A lone tyrosine stands out on this patch of a ferritin/DPS domain-containing protein, its broad ring set among helices and a short loop. Facing it is a 69-residue minibinder, whose side chains we can vary to see what suits the surface.

The target sequence: MKYGKTKEVLNQLVADLSQLAMVVHQTHWYMRGTNFLKLHPLMDEWMDDLNDQLDEISERLITLDGSPYSTLTEMAEQTGISDEKGSFAKTTPERLAILAKDYRYLAGVYQHGIEVSDVEKDFSTQDIFIGFKTATEKRLWMIQAELNSAPEID

The starting binder: MKEIIEELKEALSKIPDPISLDAFHVRQAIQFLEAGTATKHQLRRAAKAIKNQGFKKSDYSEVRAAIAQ

This is the structural model for those sequences.
Amino acid sequence: MKYGKTKEVLNQLVADLSQLAMVVHQTHWYMRGTNFLKLHPLMDEWMDDLNDQLDEISERLITLDGSPYSTLTEMAEQTGISDEKGSFAKTTPERLAILAKDYRYLAGVYQHGIEVSDVEKDFSTQDIFIGFKTATEKRLWMIQAELNSAPEID
Amino acid sequence: MKEIIEELKEALSKIPDPISLDAFHVRQAIQFLEAGTATKHQLRRAAKAIKNQGFKKSDYSEVRAAIAQ
């Protein structure tokens, strides 16, 4: 199958981007405490960015004659990002640590996509993965800086 | 914990295609376990990779126990 491994990574990203967007929604809703007035509106921007990535990733998969996951059940079954019930008890640093972990995982999926698309010579999809990995690593830097830590991009 | 990592490394060594999605999920689980940040979903995706490969269930009992919770 032409671009078969690249298409698998695209669909993994459909699930992972969908779940991470929900984690960012949850952070947006349940966050309280220091820096709320700054961080709360940032979550809206981050949700929008993830939705933009999802749109481009799913449409690229369709362009390659693939079929994106499109139900909540499919997303939950495929994602490597955990779902936990919302809680007002978590501190802002705890929430940011969760986001950092999930964005680090997402960067890993994009990196794998770069490697797979290189082998399959799908350079157009590879370009998408490179750009979104860069954006994801920038987000990791911002989260880690808020935690008074280095980016630790590997 | 270390037994889970050993099982996952054994599984990774047996997966013939190192750039497959199955291999990726096993590597991710190892990496995040070593960092102390692995999630149940990452372990479930690694366990699914082992199942997809058709490896013997009895060889991976610690991985299976970790996701049963």
């Amino acid at each position: 199958m032409k671009y078969g491994k690249t298409k698998e990574v695209l669909n993994q990203l459909v699930a992972d981007l969908s779940q991470l967007a929900m984690v960012v929604h949850q952070t947006h809703w349940y966050m309280r405490g220091t820096n709320f007035l700054k961080l709360h509106p940032l979550m809206d921007e981050w949700m929008d960015d993830l939705n933009d990535q999802l749109d481009e990733i799913s449409e690229r998969l369709i362009t390659l004659d693939g079929s994106p996951y499109s139900t909540l059940t499919e997303m939950a079954e495929q994602t490597g990002i955990s779902d936990e019930k919302g809680s007002f008890a978590k501190t802002t640093p705890e929430r940011l640590a969760i986001l950092a972990k999930d964005y680090r995982y997402l960067a890993g999926v994009y990196q794998h996509g770069i490697e797979v698309s290189d082998v399959e010579k799908d350079f157009s999809t590879q370009d998408i993965f490179i750009g979104f990995k860069t954006a994801t690593e920038k987000r990791l830097w911002m989260i880690q800086a808020e935690l008074n830590s280095a980016p630790e991009i590997d | 914990m270390k037994e889970i990592i050993e099982e996952l490394k054994e599984a990774l060594s047996k997966i013939p295609d190192p750039i497959s999605l199955d291999a990726f999920h096993v590597r991710q689980a190892i990496q995040f376990l070593e960092a102390g940040t692995a999630t149940k979903h990452q372990l479930r995706r690694a366990a699914k990779a082992i199942k997809n490969q058709g490896f013997k269930k009895s060889d991976y009992s610690e991985v299976r126990a970790a996701i049963a919770q």

That tyrosine is the target's Y105. The binder's second helix lies across it, the preceding loop reaches toward the target's K5 and V119, and the third helix meets the target's Q78 to S82. All structures and outcomes here come from a prediction model rather than measurement, and real binding may differ. Each mutant is compared with the parent sequence, meaning the best design so far.

If Q28I is made in the binder's second helix, binding is predicted to improve. Glutamine only grazes the target's Y105 and G108, whereas isoleucine settles against Y105. A branched hydrocarbon is probably a better partner for that ring than a polar amide. Q28I joins the parent sequence.

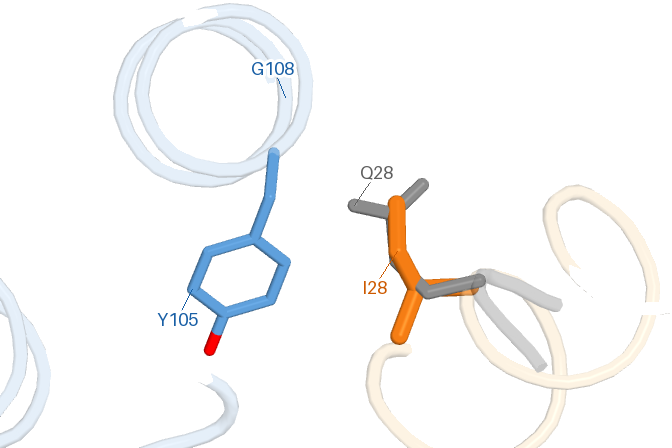
Q28I beside the target's Y105 and G108, with the old side chain gray, the new one orange and target residues blue. Throughout, dashed lines are the polar contacts of just the one model drawn; the description keeps to bonds found in a majority of the models.

H25S, a turn back along that helix, is predicted to bind worse than the parent sequence. Histidine rests against the target's Q12 and hydrogen bonds to it. Serine, apparently too short to reach, keeps no lasting contact, and the binder's R45 also stops packing against the target's Q78.

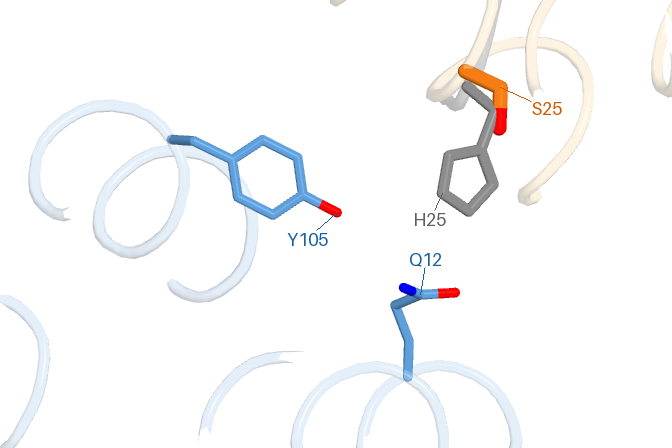
H25S with the target's Q12 and Y105.

What K48R, in the third helix, does to predicted binding is essentially nothing. Lysine brushes the target's Q78, while arginine hydrogen bonds to Q78 and the backbone of E77. Such bonds may gain little over bonds to water. K48 stays.

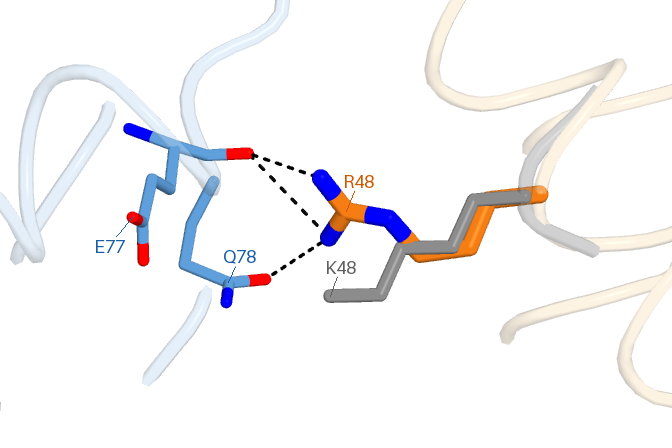
K48R near the target's E77 and Q78.

F24T, in the second helix, brings a large loss in predicted affinity. Phenylalanine covers the target's G108, V109 and H112, where glycine's lack of a side chain plausibly leaves room for a ring. The threonine mutant cannot be placed reliably on the target, so its contacts are unknown.

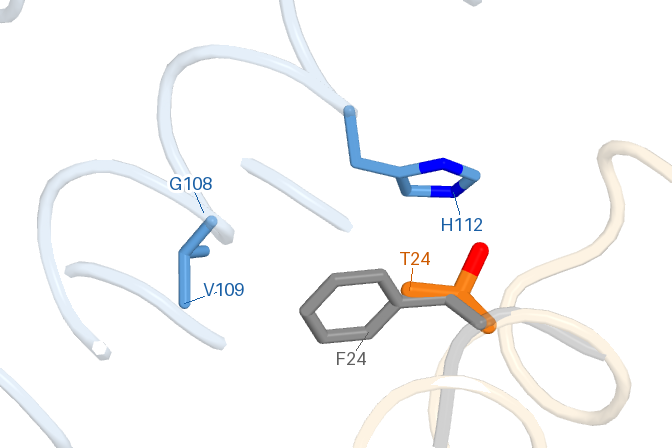
F24T laid onto the parent sequence's pose, with the target's G108, V109 and H112.

With I19Y in the binder's loop, binding is expected to be comparable. Tyrosine keeps isoleucine's contacts with the target's K5 and V119, along with the backbone hydrogen bond to H112, and also reaches E115 and V116. The extra reach brings no evident benefit, and I19 stays.

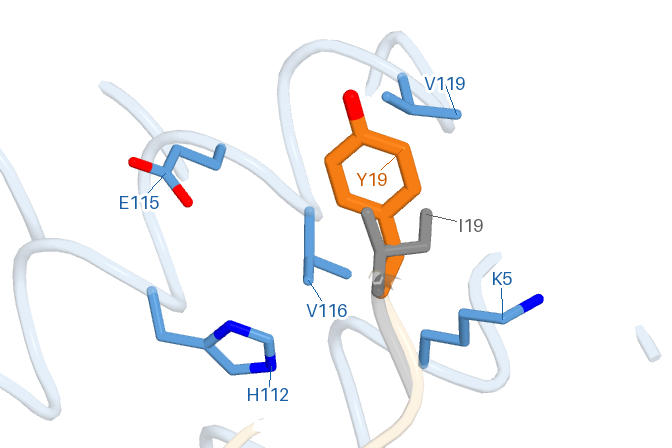
I19Y among the target's K5, H112, E115, V116 and V119.

Set against the parent sequence, L21F in the second helix is predicted to be far worse. Leucine lies against the target's E8 and Q12, and phenylalanine adds V9 and H112. But the binder's H25 loses its hold on Q12, and its H41 leaves the target's I81, suggesting that the larger ring unsettles the fit.

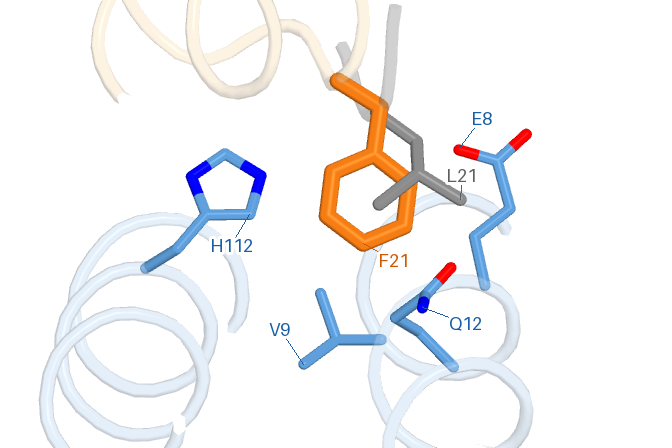
L21F with the target's E8, V9, Q12 and H112.

The effect of pairing L21Q with R27E, also in the second helix, is to reduce predicted binding. Glutamine keeps the target's E8 and hydrogen bonds to H112 but gives up Q12, while binder position 27 loses a faint contact with H112. Hydrogen bonds from the binder's I19 backbone to H112 and its R45 to Q12 vanish too. Either change could be responsible.

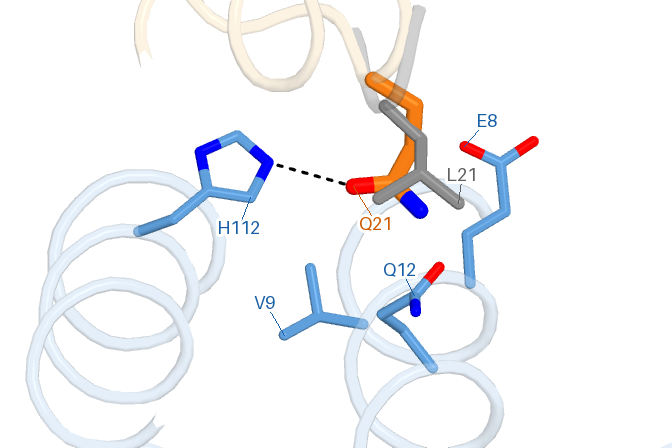
L21Q with the target's E8, V9, Q12 and H112.

H41Q, in the third helix, gives a gain in predicted affinity. Histidine lies along the target's T79 to D83. Glutamine stays against G80, I81 and S82 and adds hydrogen bonds to the backbone of A76 and T79, so its flexible amide seems well suited to this stretch of main chain. The change is carried forward.

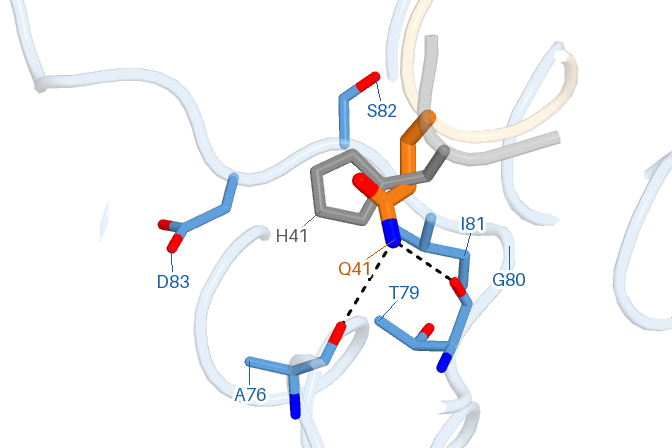
H41Q beside the target's A76 and T79 through D83.

If K48Q is made, modelled binding stays about level. Lysine only skims the target's E77 and Q78, and glutamine makes no persistent contact, so the positive charge seems to matter little. The parent sequence keeps lysine.

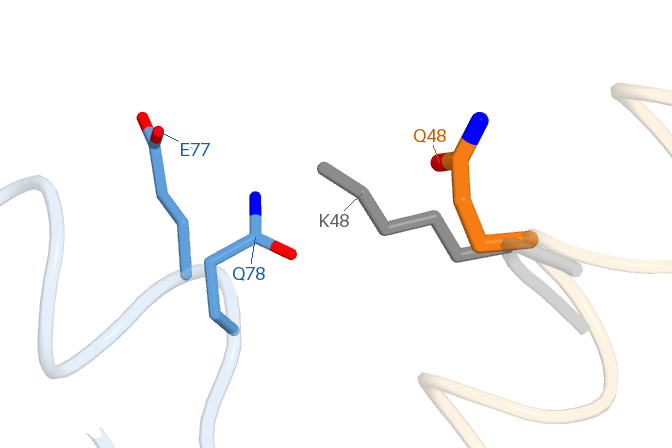
K48Q near the target's E77 and Q78.

L33A, in the second helix, is predicted to be equivalent to the parent sequence and is not kept. Neither side chain engages the target, which probably explains the indifference.

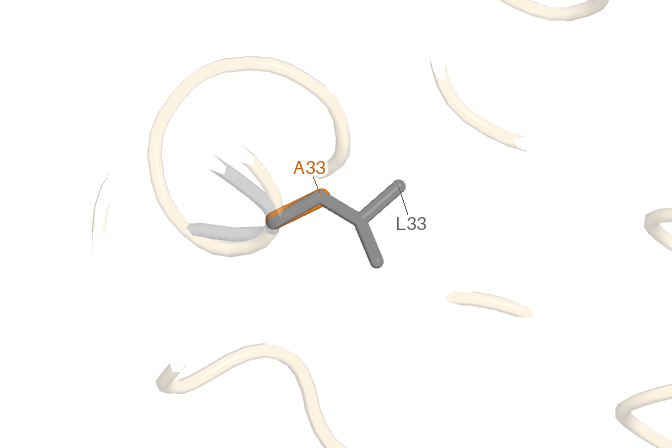
L33A, with no target residue close enough to draw.

What I19L and Q42L do together is improve predicted binding. In the binder's loop, L19 retains the target's K5, V119 and H112 and adds V116. In the third helix, L42 sits against the target's G80 and Y105, which glutamine hardly reaches. The binder's H25 also gains Y105, though its Q41 loses the bond to the target's A76. Better nonpolar packing is a plausible cause, but neither change can take the credit alone. Both enter the parent sequence.

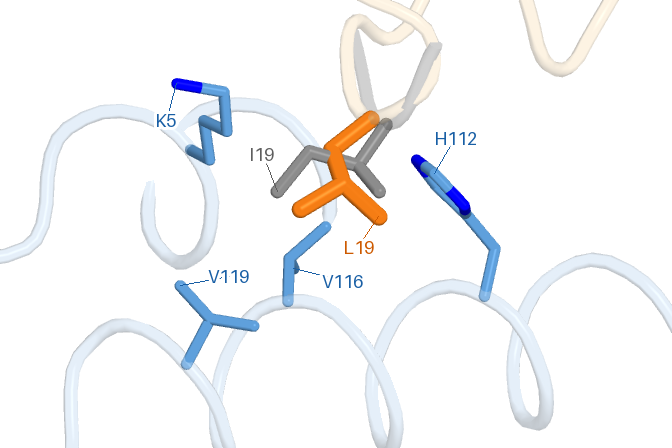
I19L among the target's K5, H112, V116 and V119.

I4V with K48V leaves predicted affinity at parity. Binder position 4, in the first helix, stays clear of the target, and valine at 48 merely brushes the target's E77, much as lysine does. Neither is kept.

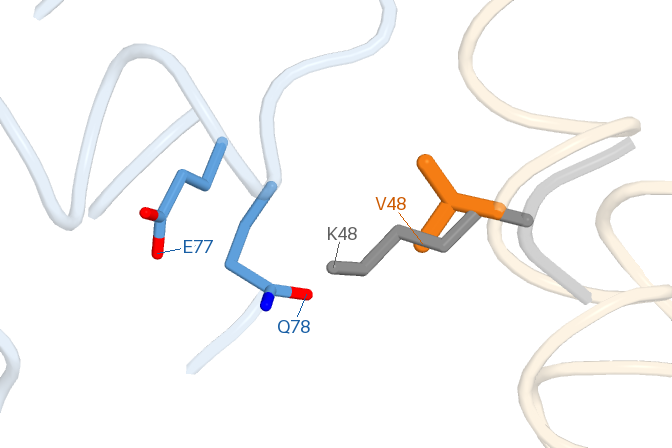
K48V near the target's E77 and Q78.

If F24S is made, binding is expected to be poorer. Serine still touches the target's H112 but leaves G108 and V109, and the binder's H25 trades its hydrogen bond with the target's Q12 for one with Y105. As with threonine, a small polar group seems unable to replace the ring.

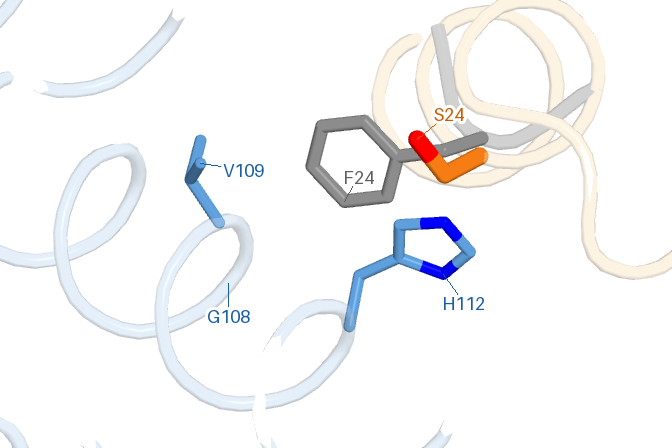
F24S with the target's G108, V109 and H112.

Compared with the parent sequence, F32K with R45K is predicted to be far worse. The binder's F32, in the second helix, nestles against the target's K101, R104 and Y105, and lysine loses all of this, perhaps repelled by the positive charges. The binder's H25 and I28 also stop packing against Y105. K45 keeps arginine's hydrogen bonds to the target's Q12 and Q78 backbone, so F32K is the likelier cause, though it is not tested alone.

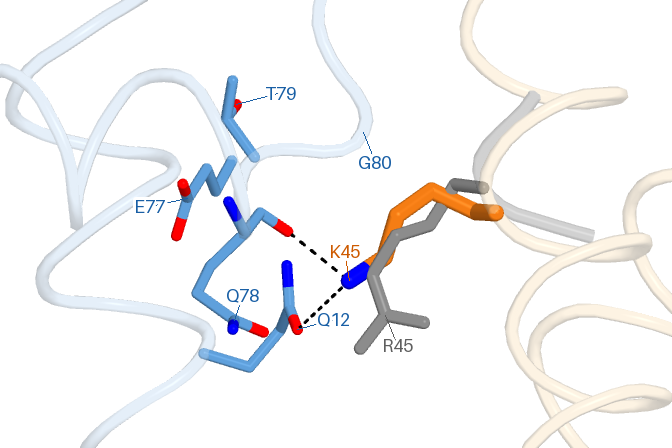
R45K with the target's Q12 and E77 through G80.

On its own, I4V does next to nothing to computed binding. Neither isoleucine nor valine holds a contact with the target, and I4 stays.

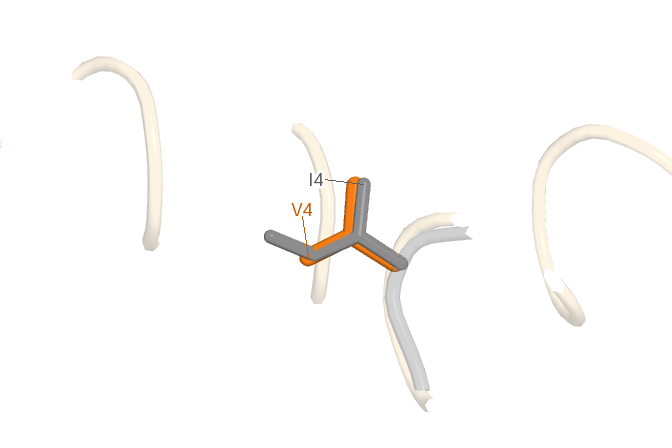
I4V, with no target residue near enough to show.

R45V, in the third helix, yields about the same predicted affinity. Arginine hydrogen bonds to the target's Q12 and Q78, whereas valine only skims Q78, T79 and G80. A new bond from the binder's T39 to the target's S82 may compensate, or arginine's bonds may be worth less than they look. R45 is retained.

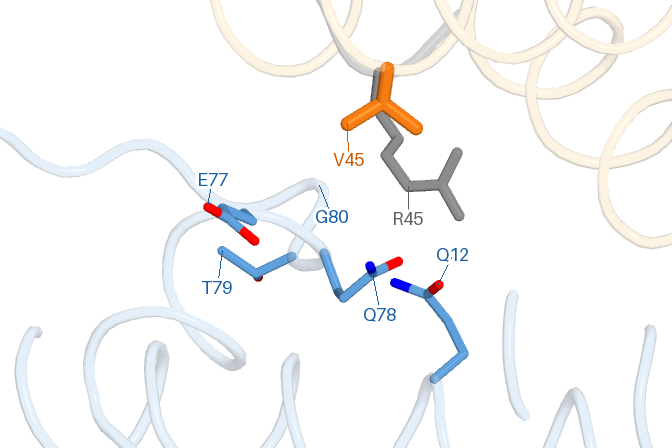
R45V with the target's Q12 and E77 through G80.

If L21F and L42P are combined, binding is expected to be far poorer. F21 again spreads onto the target's V9 and H112, and the binder's H25 again loses its bond to Q12. Proline gives up the target's Y105, only grazes G80 and S82, and may strain the third helix. L21F alone already causes a large drop, so proline's share is unclear.

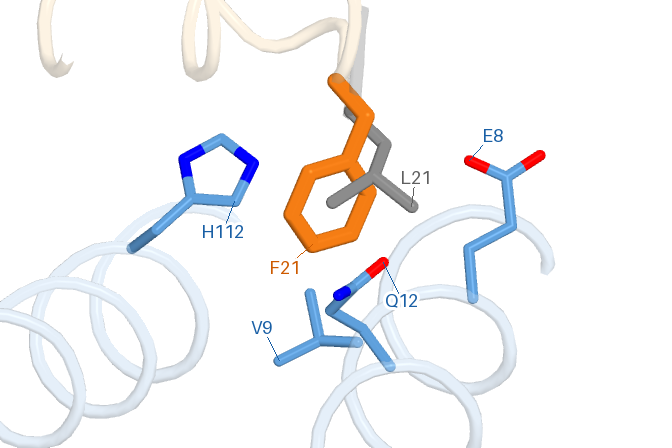
L21F, from the double mutant, with the target's E8, V9, Q12 and H112.

The best design of the series carries I19L, Q28I, H41Q and Q42L. It is predicted to bind far better than the start, with a confidently modelled interface.

Its sequence: MKEIIEELKEALSKIPDPLSLDAFHVRIAIQFLEAGTATKQLLRRAAKAIKNQGFKKSDYSEVRAAIAQ

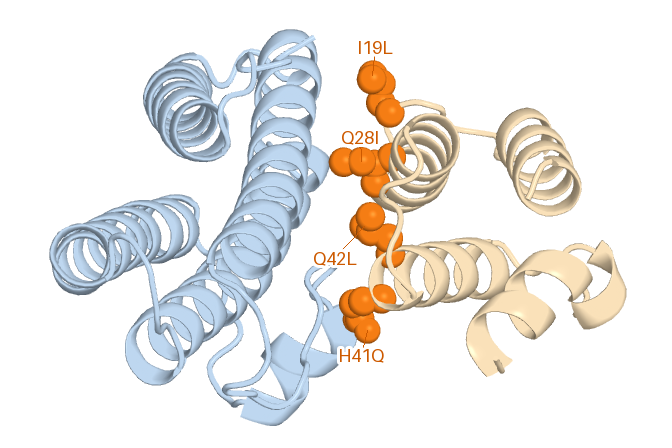
The whole final complex, with the target pale blue, the binder pale orange and side chains that differ from the start as orange spheres.

The predictions favor a binder that surrounds the target's Y105 with nonpolar side chains: isoleucine at 28 and, on the evidence of paired changes, phenylalanine at 32 and leucine at 42. They also favor phenylalanine at 24 over the target's G108, leucine at 21 and histidine at 25 against its Q12, and glutamine at 41 to hydrogen bond with the backbone of its loop. Binder position 19 accepts several large, mostly hydrophobic residues, while 4, 33, 45 and 48 look tolerant. What to avoid, by these predictions, is a small polar residue at 24 or 25, a bulky ring at 21, and probably a positive charge at 32.